Researcher: The target is a retrovirus-related Pol polyprotein from Elysia marginata, possibly just one domain. The site spans a short arginine-rich helix and neighbouring strands and loops.

Target sequence: MSSAAGPRNQQLFLTDSYSGRRFLVDTGAQVSAVPASRFDRRSGPNDNPLQAANGTTIATYGSRNVSLCFNGRTYTARLIVADIRQPLLGADFSGSIIYW

Starting nanobody: QVQLQESGGGSVQAGGSLRLSCVASGSNFRFYNFDWYRQAPGKQRELVAGINTDGNTLYGDFVKGRFTISRDNAKNTVYLQMDSLKPEDTAVYYCAAELRYSPSDDPDYWGHGTQVTVSS

The predicted pose of the binder on its target:
Amino acid sequence: MSSAAGPRNQQLFLTDSYSGRRFLVDTGAQVSAVPASRFDRRSGPNDNPLQAANGTTIATYGSRNVSLCFNGRTYTARLIVADIRQPLLGADFSGSIIYW
Amino acid sequence: QVQLQESGGGSVQAGGSLRLSCVASGSNFRFYNFDWYRQAPGKQRELVAGINTDGNTLYGDFVKGRFTISRDNAKNTVYLQMDSLKPEDTAVYYCAAELRYSPSDDPDYWGHGTQVTVSS
């Protein structure tokens, strides 16, 4: 087999069976985050934006403690509410999976 | 996935009240935000009210305190209490739902609608 491209994409997704949302597992991210809704945005962004890889800032609107269910197991996670499109599990959560 | 069934619509005189109900079945009710939208003939569908998973609410500007959205997680039901009704509130009212953590505010699921008619 020949490959014209470099290494294959190593992205990992976990589906939260409670909501049906797919979360990207990104061990390079320091925090876990979810998209903000219009409910979250009505009070305006807080003072702690995130920084995207391209150098732009990402507005945040607080955090939530939530229950998530991956592969039949329930986890509690603290998620930053942010202007992102893809739900994200960062190193703060991925360590919990490894040691649980 | 989620099925939404509205009820409580009907005809009422101006100044009157109606209470709409929306029963949700299928997936876990507690993980959805719910909305009421309305559409009058020849007009675009507009947001009336929304309620998120934490019970926080928002309302369209035209509501001006006359309507109240609520949810009962034990009964898998969302309500819209409509008071001080005006003829311009005449429309088909739709229940809608979106999963929490959606990148869009657009609903994932819609009910079939219930007619509200307000006579002068």

Modeller: Every structure and binding effect here is a computational prediction, not a measurement. Numbering is sequential along each chain, rather than by antibody convention.

Researcher: Binder L99, in CDR3, packs against target S19 and R21. Does L99H damage the interface?

Modeller: No, it likely benefits binding. Histidine keeps the R21 contact and hydrogen-bonds to the S19 backbone, which leucine's side chain cannot do and which may explain the gain. This mutant becomes the current lead, the design that further substitutions build on.

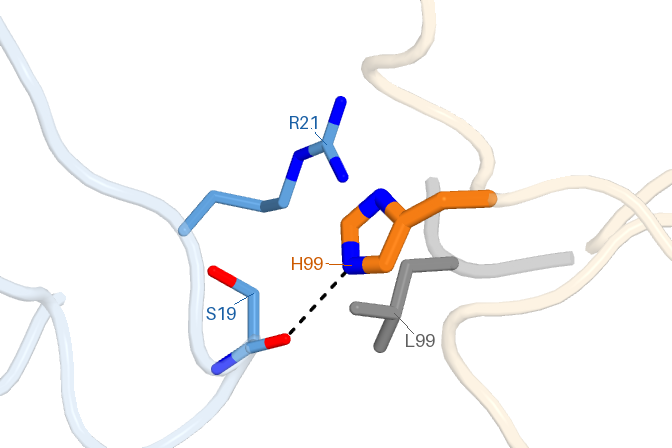
L99H beside target S19 and R21, with the old side chain gray, the new one orange and the target blue. Each close-up shows one of several predicted models, with close polar atoms joined by dashes; the discussion ignores those that don't recur across predictions.

Researcher: G50, in CDR2, only grazes target F39. Does G50D gain or lose affinity?

Modeller: It likely loses a great deal, despite a new salt bridge to target R38. The aspartate presses against F39, while binder N33 loses that contact. Burying a charge beside the ring may cost more than the bridge repays.

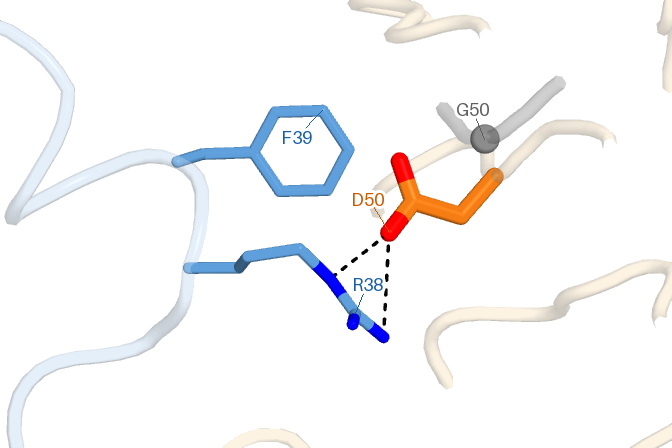
G50D with target R38 and F39.

Researcher: P103, in CDR3, rests on target R85. Is P103S an improvement?

Modeller: No, predicted binding is about the same. Serine adds contact with target P35 and a hydrogen bond to the R85 backbone, perhaps offset by losing proline's rigidity. The current lead keeps proline.

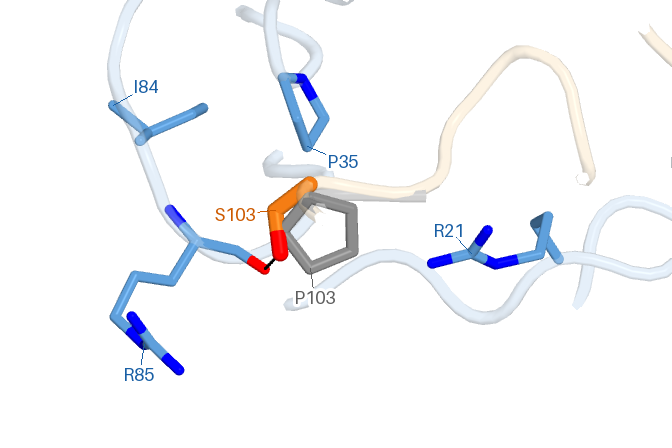
P103S near target P35 and R85.

Researcher: F31, in CDR1, touches target Y18 and S19, while L58, in CDR2, touches R38 and F39. Is F31Y/L58Y affinity-enhancing or reducing?

Modeller: It is expected to be enhancing, and both substitutions join the current lead. Y31 keeps the same partners, and Y58 lies against F39 and R42, plausible company for an aromatic ring. Binder N33 also gains a hydrogen bond to target S37. Neither substitution can take sole credit.

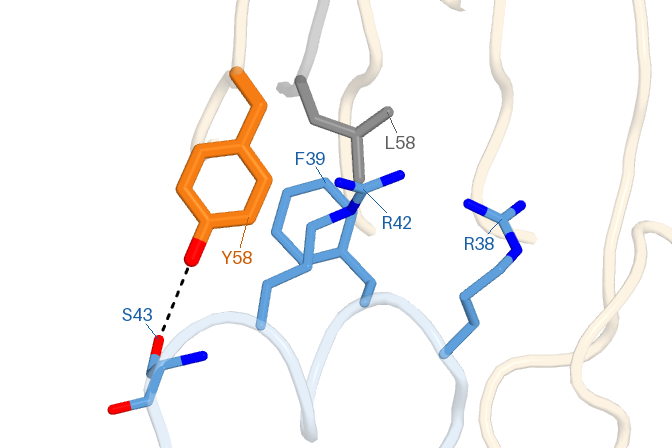
L58Y with target R38, F39 and R42.

Researcher: D54, in CDR2, forms a salt bridge with target R64. Does D54W bind more or less avidly than the current lead?

Modeller: Far less avidly, by prediction. Tryptophan packs against target R64 and V66, but that apparently cannot replace the charge pairing.

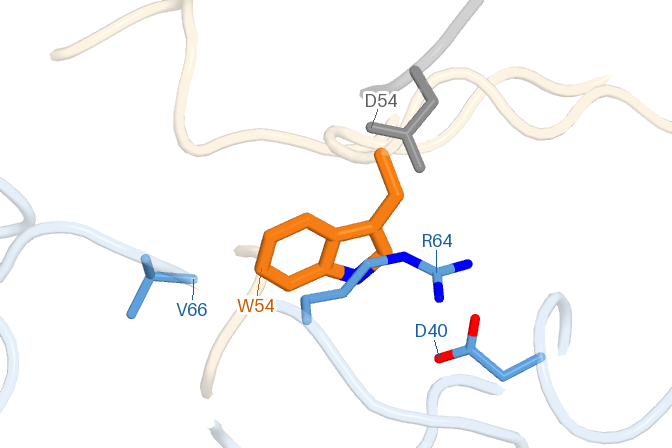
D54W with target R64 and V66.

Researcher: N28, in CDR1, hydrogen-bonds to the backbone of target Y18, and Y58 contacts F39 and R42. Does N28Y/Y58L harm the interface?

Modeller: No, binding likely holds. Y28 trades the hydrogen bond for packing along target Y18, S19 and G20, while leucine reaches R38, F39 and R42. The changes could be individually neutral or cancel out. Neither is kept.

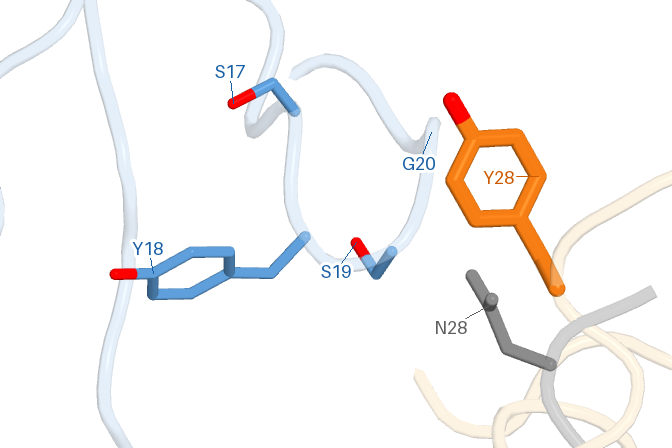
N28Y alongside target Y18, S19 and G20.

Researcher: In the current lead, P103 touches target P35 and R85, and its backbone hydrogen-bonds to R41. Does P103S gain or lose affinity here?

Modeller: It likely gains, and is carried forward. Serine keeps the packing without that hydrogen bond. Elsewhere, binder D35 gains a salt bridge to target R42, binder L47 meets R42, and binder Y101 meets target F23. A more flexible loop may let the interface settle, with the benefit apparently depending on the tyrosines now at 31 and 58.

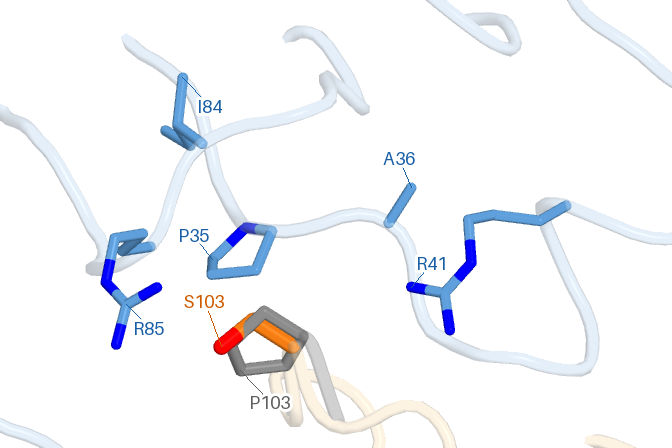
P103S with target P35, R41 and R85.

Researcher: Y31 sits against target Y18 and S19. Does Y31I improve binding?

Modeller: No, it is predicted to be neither better nor worse. Isoleucine touches only S19, suggesting that ring contact with Y18 is dispensable. Tyrosine stays.

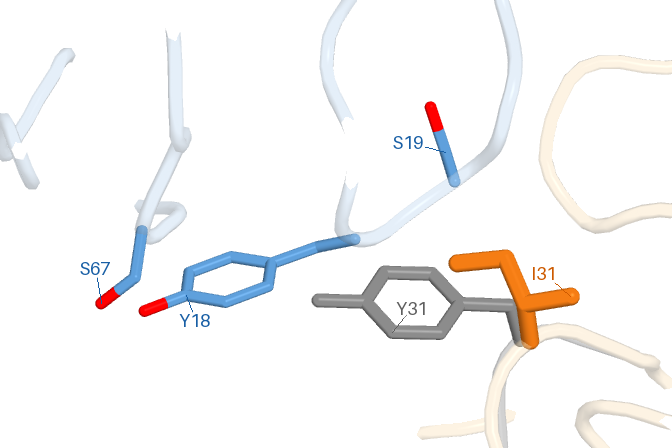
Y31I beside target Y18 and S19.

Researcher: S102, in CDR3, brushes target R21, P35, A36 and S37. Is S102Y enhancing or reducing?

Modeller: It is expected to be strongly reducing. No reliable bound arrangement emerges, so its contacts are unknown. A large ring may simply not fit where serine does.

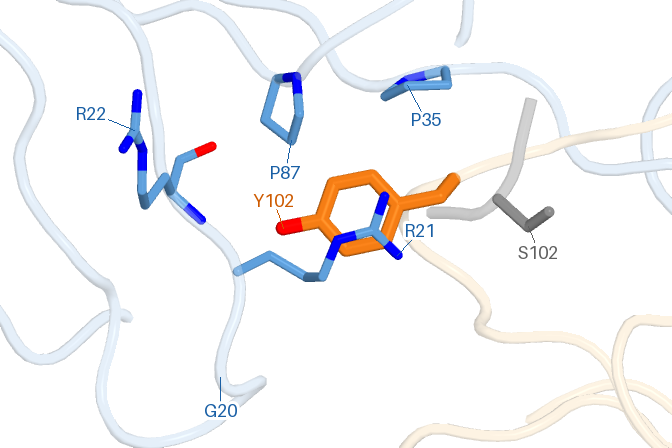
S102Y overlaid on the earlier design's pose, near target R21 and P35.

Researcher: I51, in CDR2, has only marginal contact with target F39. Does I51V bind more or less avidly?

Modeller: About equally, in the prediction. Valine is just as peripheral, so trimming one carbon probably matters little. It is not adopted.

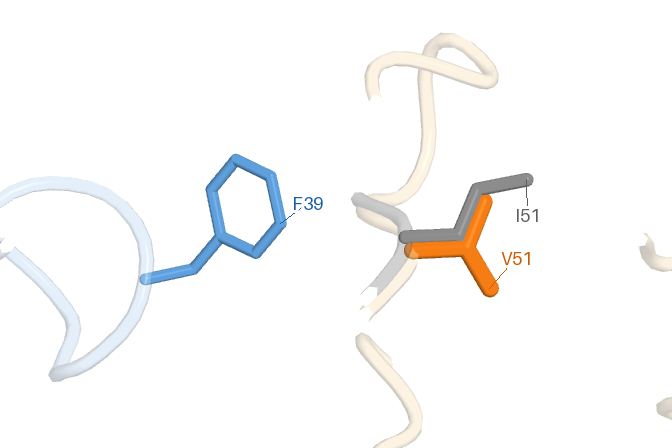
I51V near target F39.

Researcher: N52, in CDR2, packs against target F39, and R100, in CDR3, lies against the similarly charged target R64. Does N52S/R100K damage the interface?

Modeller: Yes, binding likely suffers badly. Serine still touches F39, and lysine keeps a positive charge near R64. Binder D35 and L47 lose their contacts with target R42, and binder Y37 loses its hydrogen bond to R38. Weaker anchoring on the helix may be responsible, but neither substitution can be singled out.

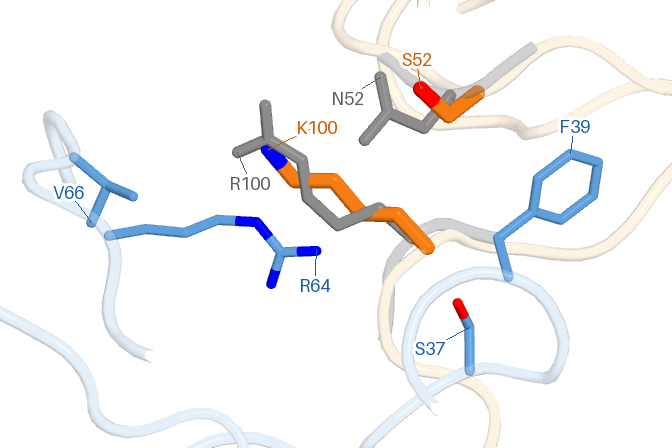
N52S/R100K with target F39 and R64.

Researcher: Y101, in CDR3, nestles among target S19, R21, F23 and V34. Does Y101L gain or lose affinity?

Modeller: It likely loses heavily, and the modelled complex becomes uncertain. Leucine is hydrophobic but probably lacks the reach and flat face needed to span these residues.

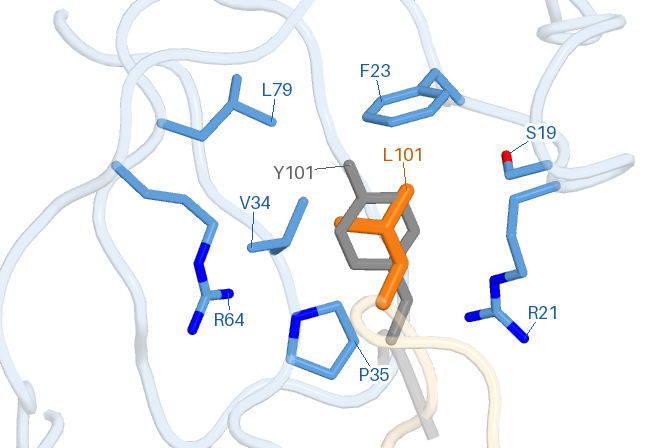
Y101L with target S19, R21, F23 and V34.

Researcher: N52 and N56, both in CDR2, lie against target F39. Is N52T/N56G an improvement?

Modeller: No, it is a large predicted regression. Threonine retains F39, but glycine makes no lasting contact, and the bonds from binder N33, D35 and Y37 to target S37, R42 and R38 disappear. The asparagines may help position the binder on the helix, though their roles are not separated.

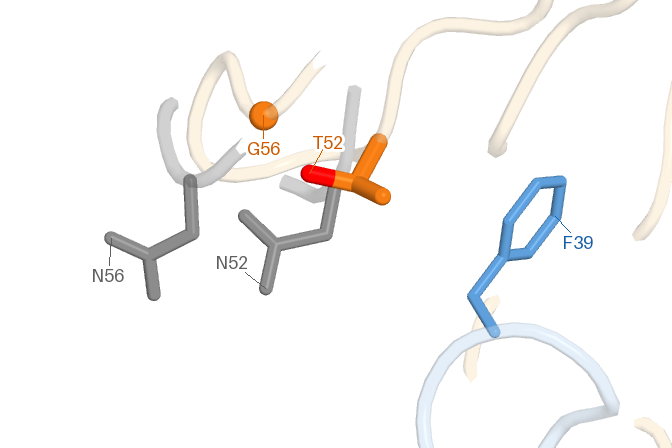
N52T/N56G around target F39.

Researcher: I51 skims target F39, and N56 packs against it. Is I51M/N56W enhancing or reducing?

Modeller: It is expected to be reducing. Methionine stays marginal, and tryptophan finds no stable partner despite its size. Binder D35 and Y37 again lose their bonds to the helix arginines. Losing N56's contact may contribute, but methionine could too.

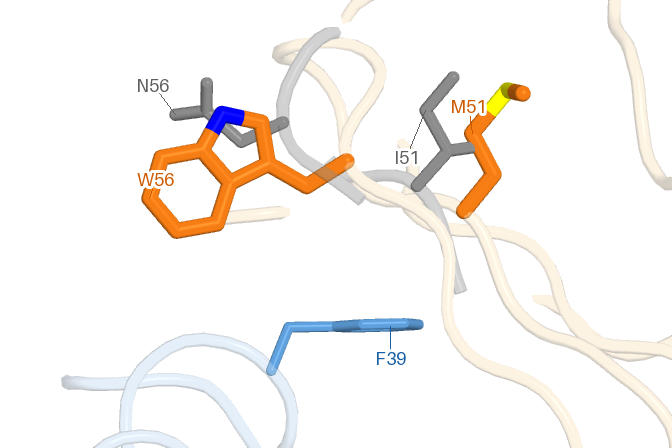
I51M/N56W near target F39.

Researcher: Returning to Y101 and its patch of target S19, R21, F23 and V34, does Y101R bind more or less avidly?

Modeller: Far less avidly, by prediction, with no dependable placement on the target. A positive charge beside target R21 may be unwelcome, but since leucine also fares badly, losing the ring is the simpler explanation.

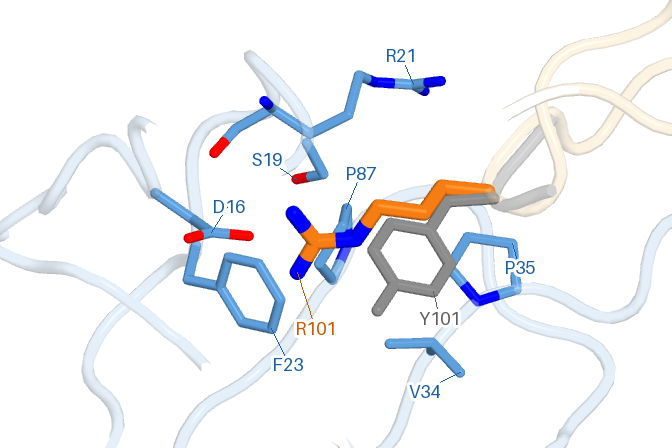
Y101R overlaid on the earlier design's pose, with target R21, F23 and V34.

Researcher: N28 hydrogen-bonds to the backbone of target Y18, and the backbone of S104, in CDR3, bonds to target R41. Does N28Y/S104R hurt the interface?

Modeller: No, binding likely holds. Y28 again lies along target Y18 to G20. R104 preserves the R41 bond, presumably because a backbone interaction asks little of the side chain. The current lead is unchanged.

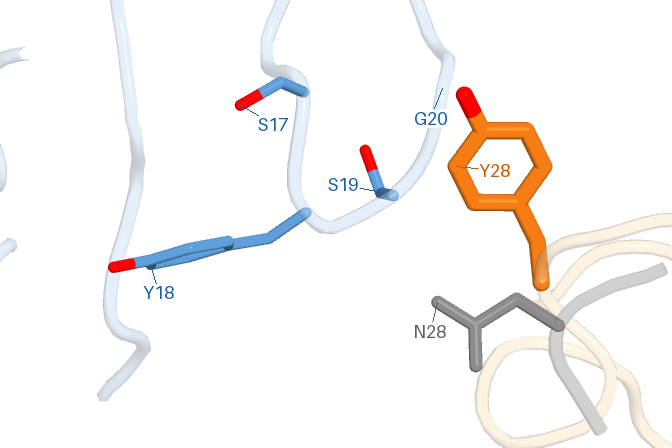
N28Y beside target Y18, S19 and G20.

Researcher: R100 contacts target R64, while Y101 covers S19, R21, F23 and V34. Does R100I/Y101A gain or lose affinity?

Modeller: It likely loses a great deal, and no convincing complex is predicted. Judging by the other substitutions at 101, removing tyrosine could account for this, so the value of removing the charge at 100 remains unknown.

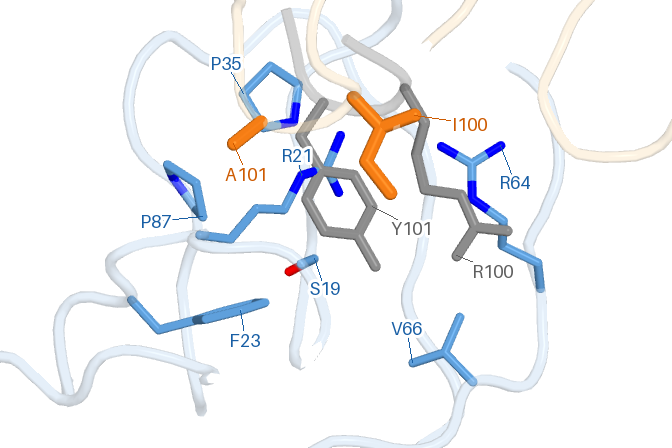
R100I/Y101A with target S19, R21, F23 and R64.

Researcher: G50 makes glancing contact with target F39 and R42. Does G50A improve binding?

Modeller: No, predicted binding is essentially unchanged, and glycine stays. Alanine packs against F39, while binder Y58 loses F39 and binder L47 loses R42. A methyl group seems tolerable where the larger, charged aspartate is not.

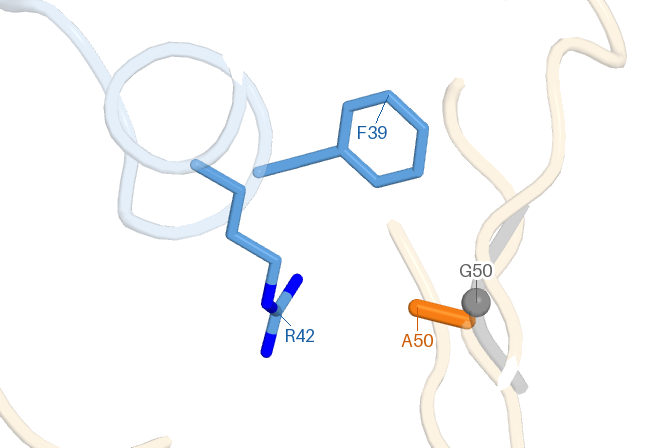
G50A with target F39 and R42.

Researcher: Which design is best overall?

Modeller: The one carrying F31Y/L58Y/L99H/P103S, which has a confidently modelled interface and is predicted to bind far better than the starting nanobody.

Final sequence: QVQLQESGGGSVQAGGSLRLSCVASGSNFRYYNFDWYRQAPGKQRELVAGINTDGNTYYGDFVKGRFTISRDNAKNTVYLQMDSLKPEDTAVYYCAAEHRYSSSDDPDYWGHGTQVTVSS

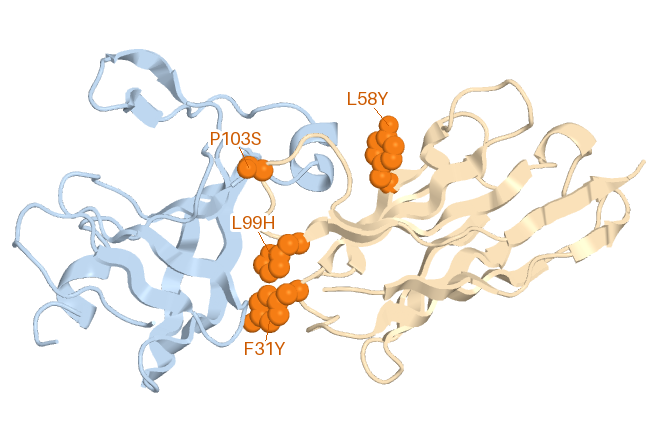
The final complex, with the target pale blue, the binder pale orange and side chains that differ from the start as orange spheres.

Researcher: What does this target want from a binder?

Modeller: The predictions favor acidic side chains placed to meet its arginines: binder D54 with target R64, D35 with R38 and R42, E98 with R38, and D105 with R41. Only D54 is probed directly. They also favor binder Y101 across target S19, R21, F23 and V34, a hydrogen-bonding histidine at 99, and serine at 103 once tyrosines occupy 31 and 58. Around target F39, they support keeping binder N52 and N56, although that evidence comes from paired substitutions.

Binder positions 28, 31 and 104 appear more forgiving, as does a conservative change at 51. The predictions argue against aspartate at 50, a bulky ring at 102, trading the D54 salt bridge for packing, and giving up the tyrosine at 101.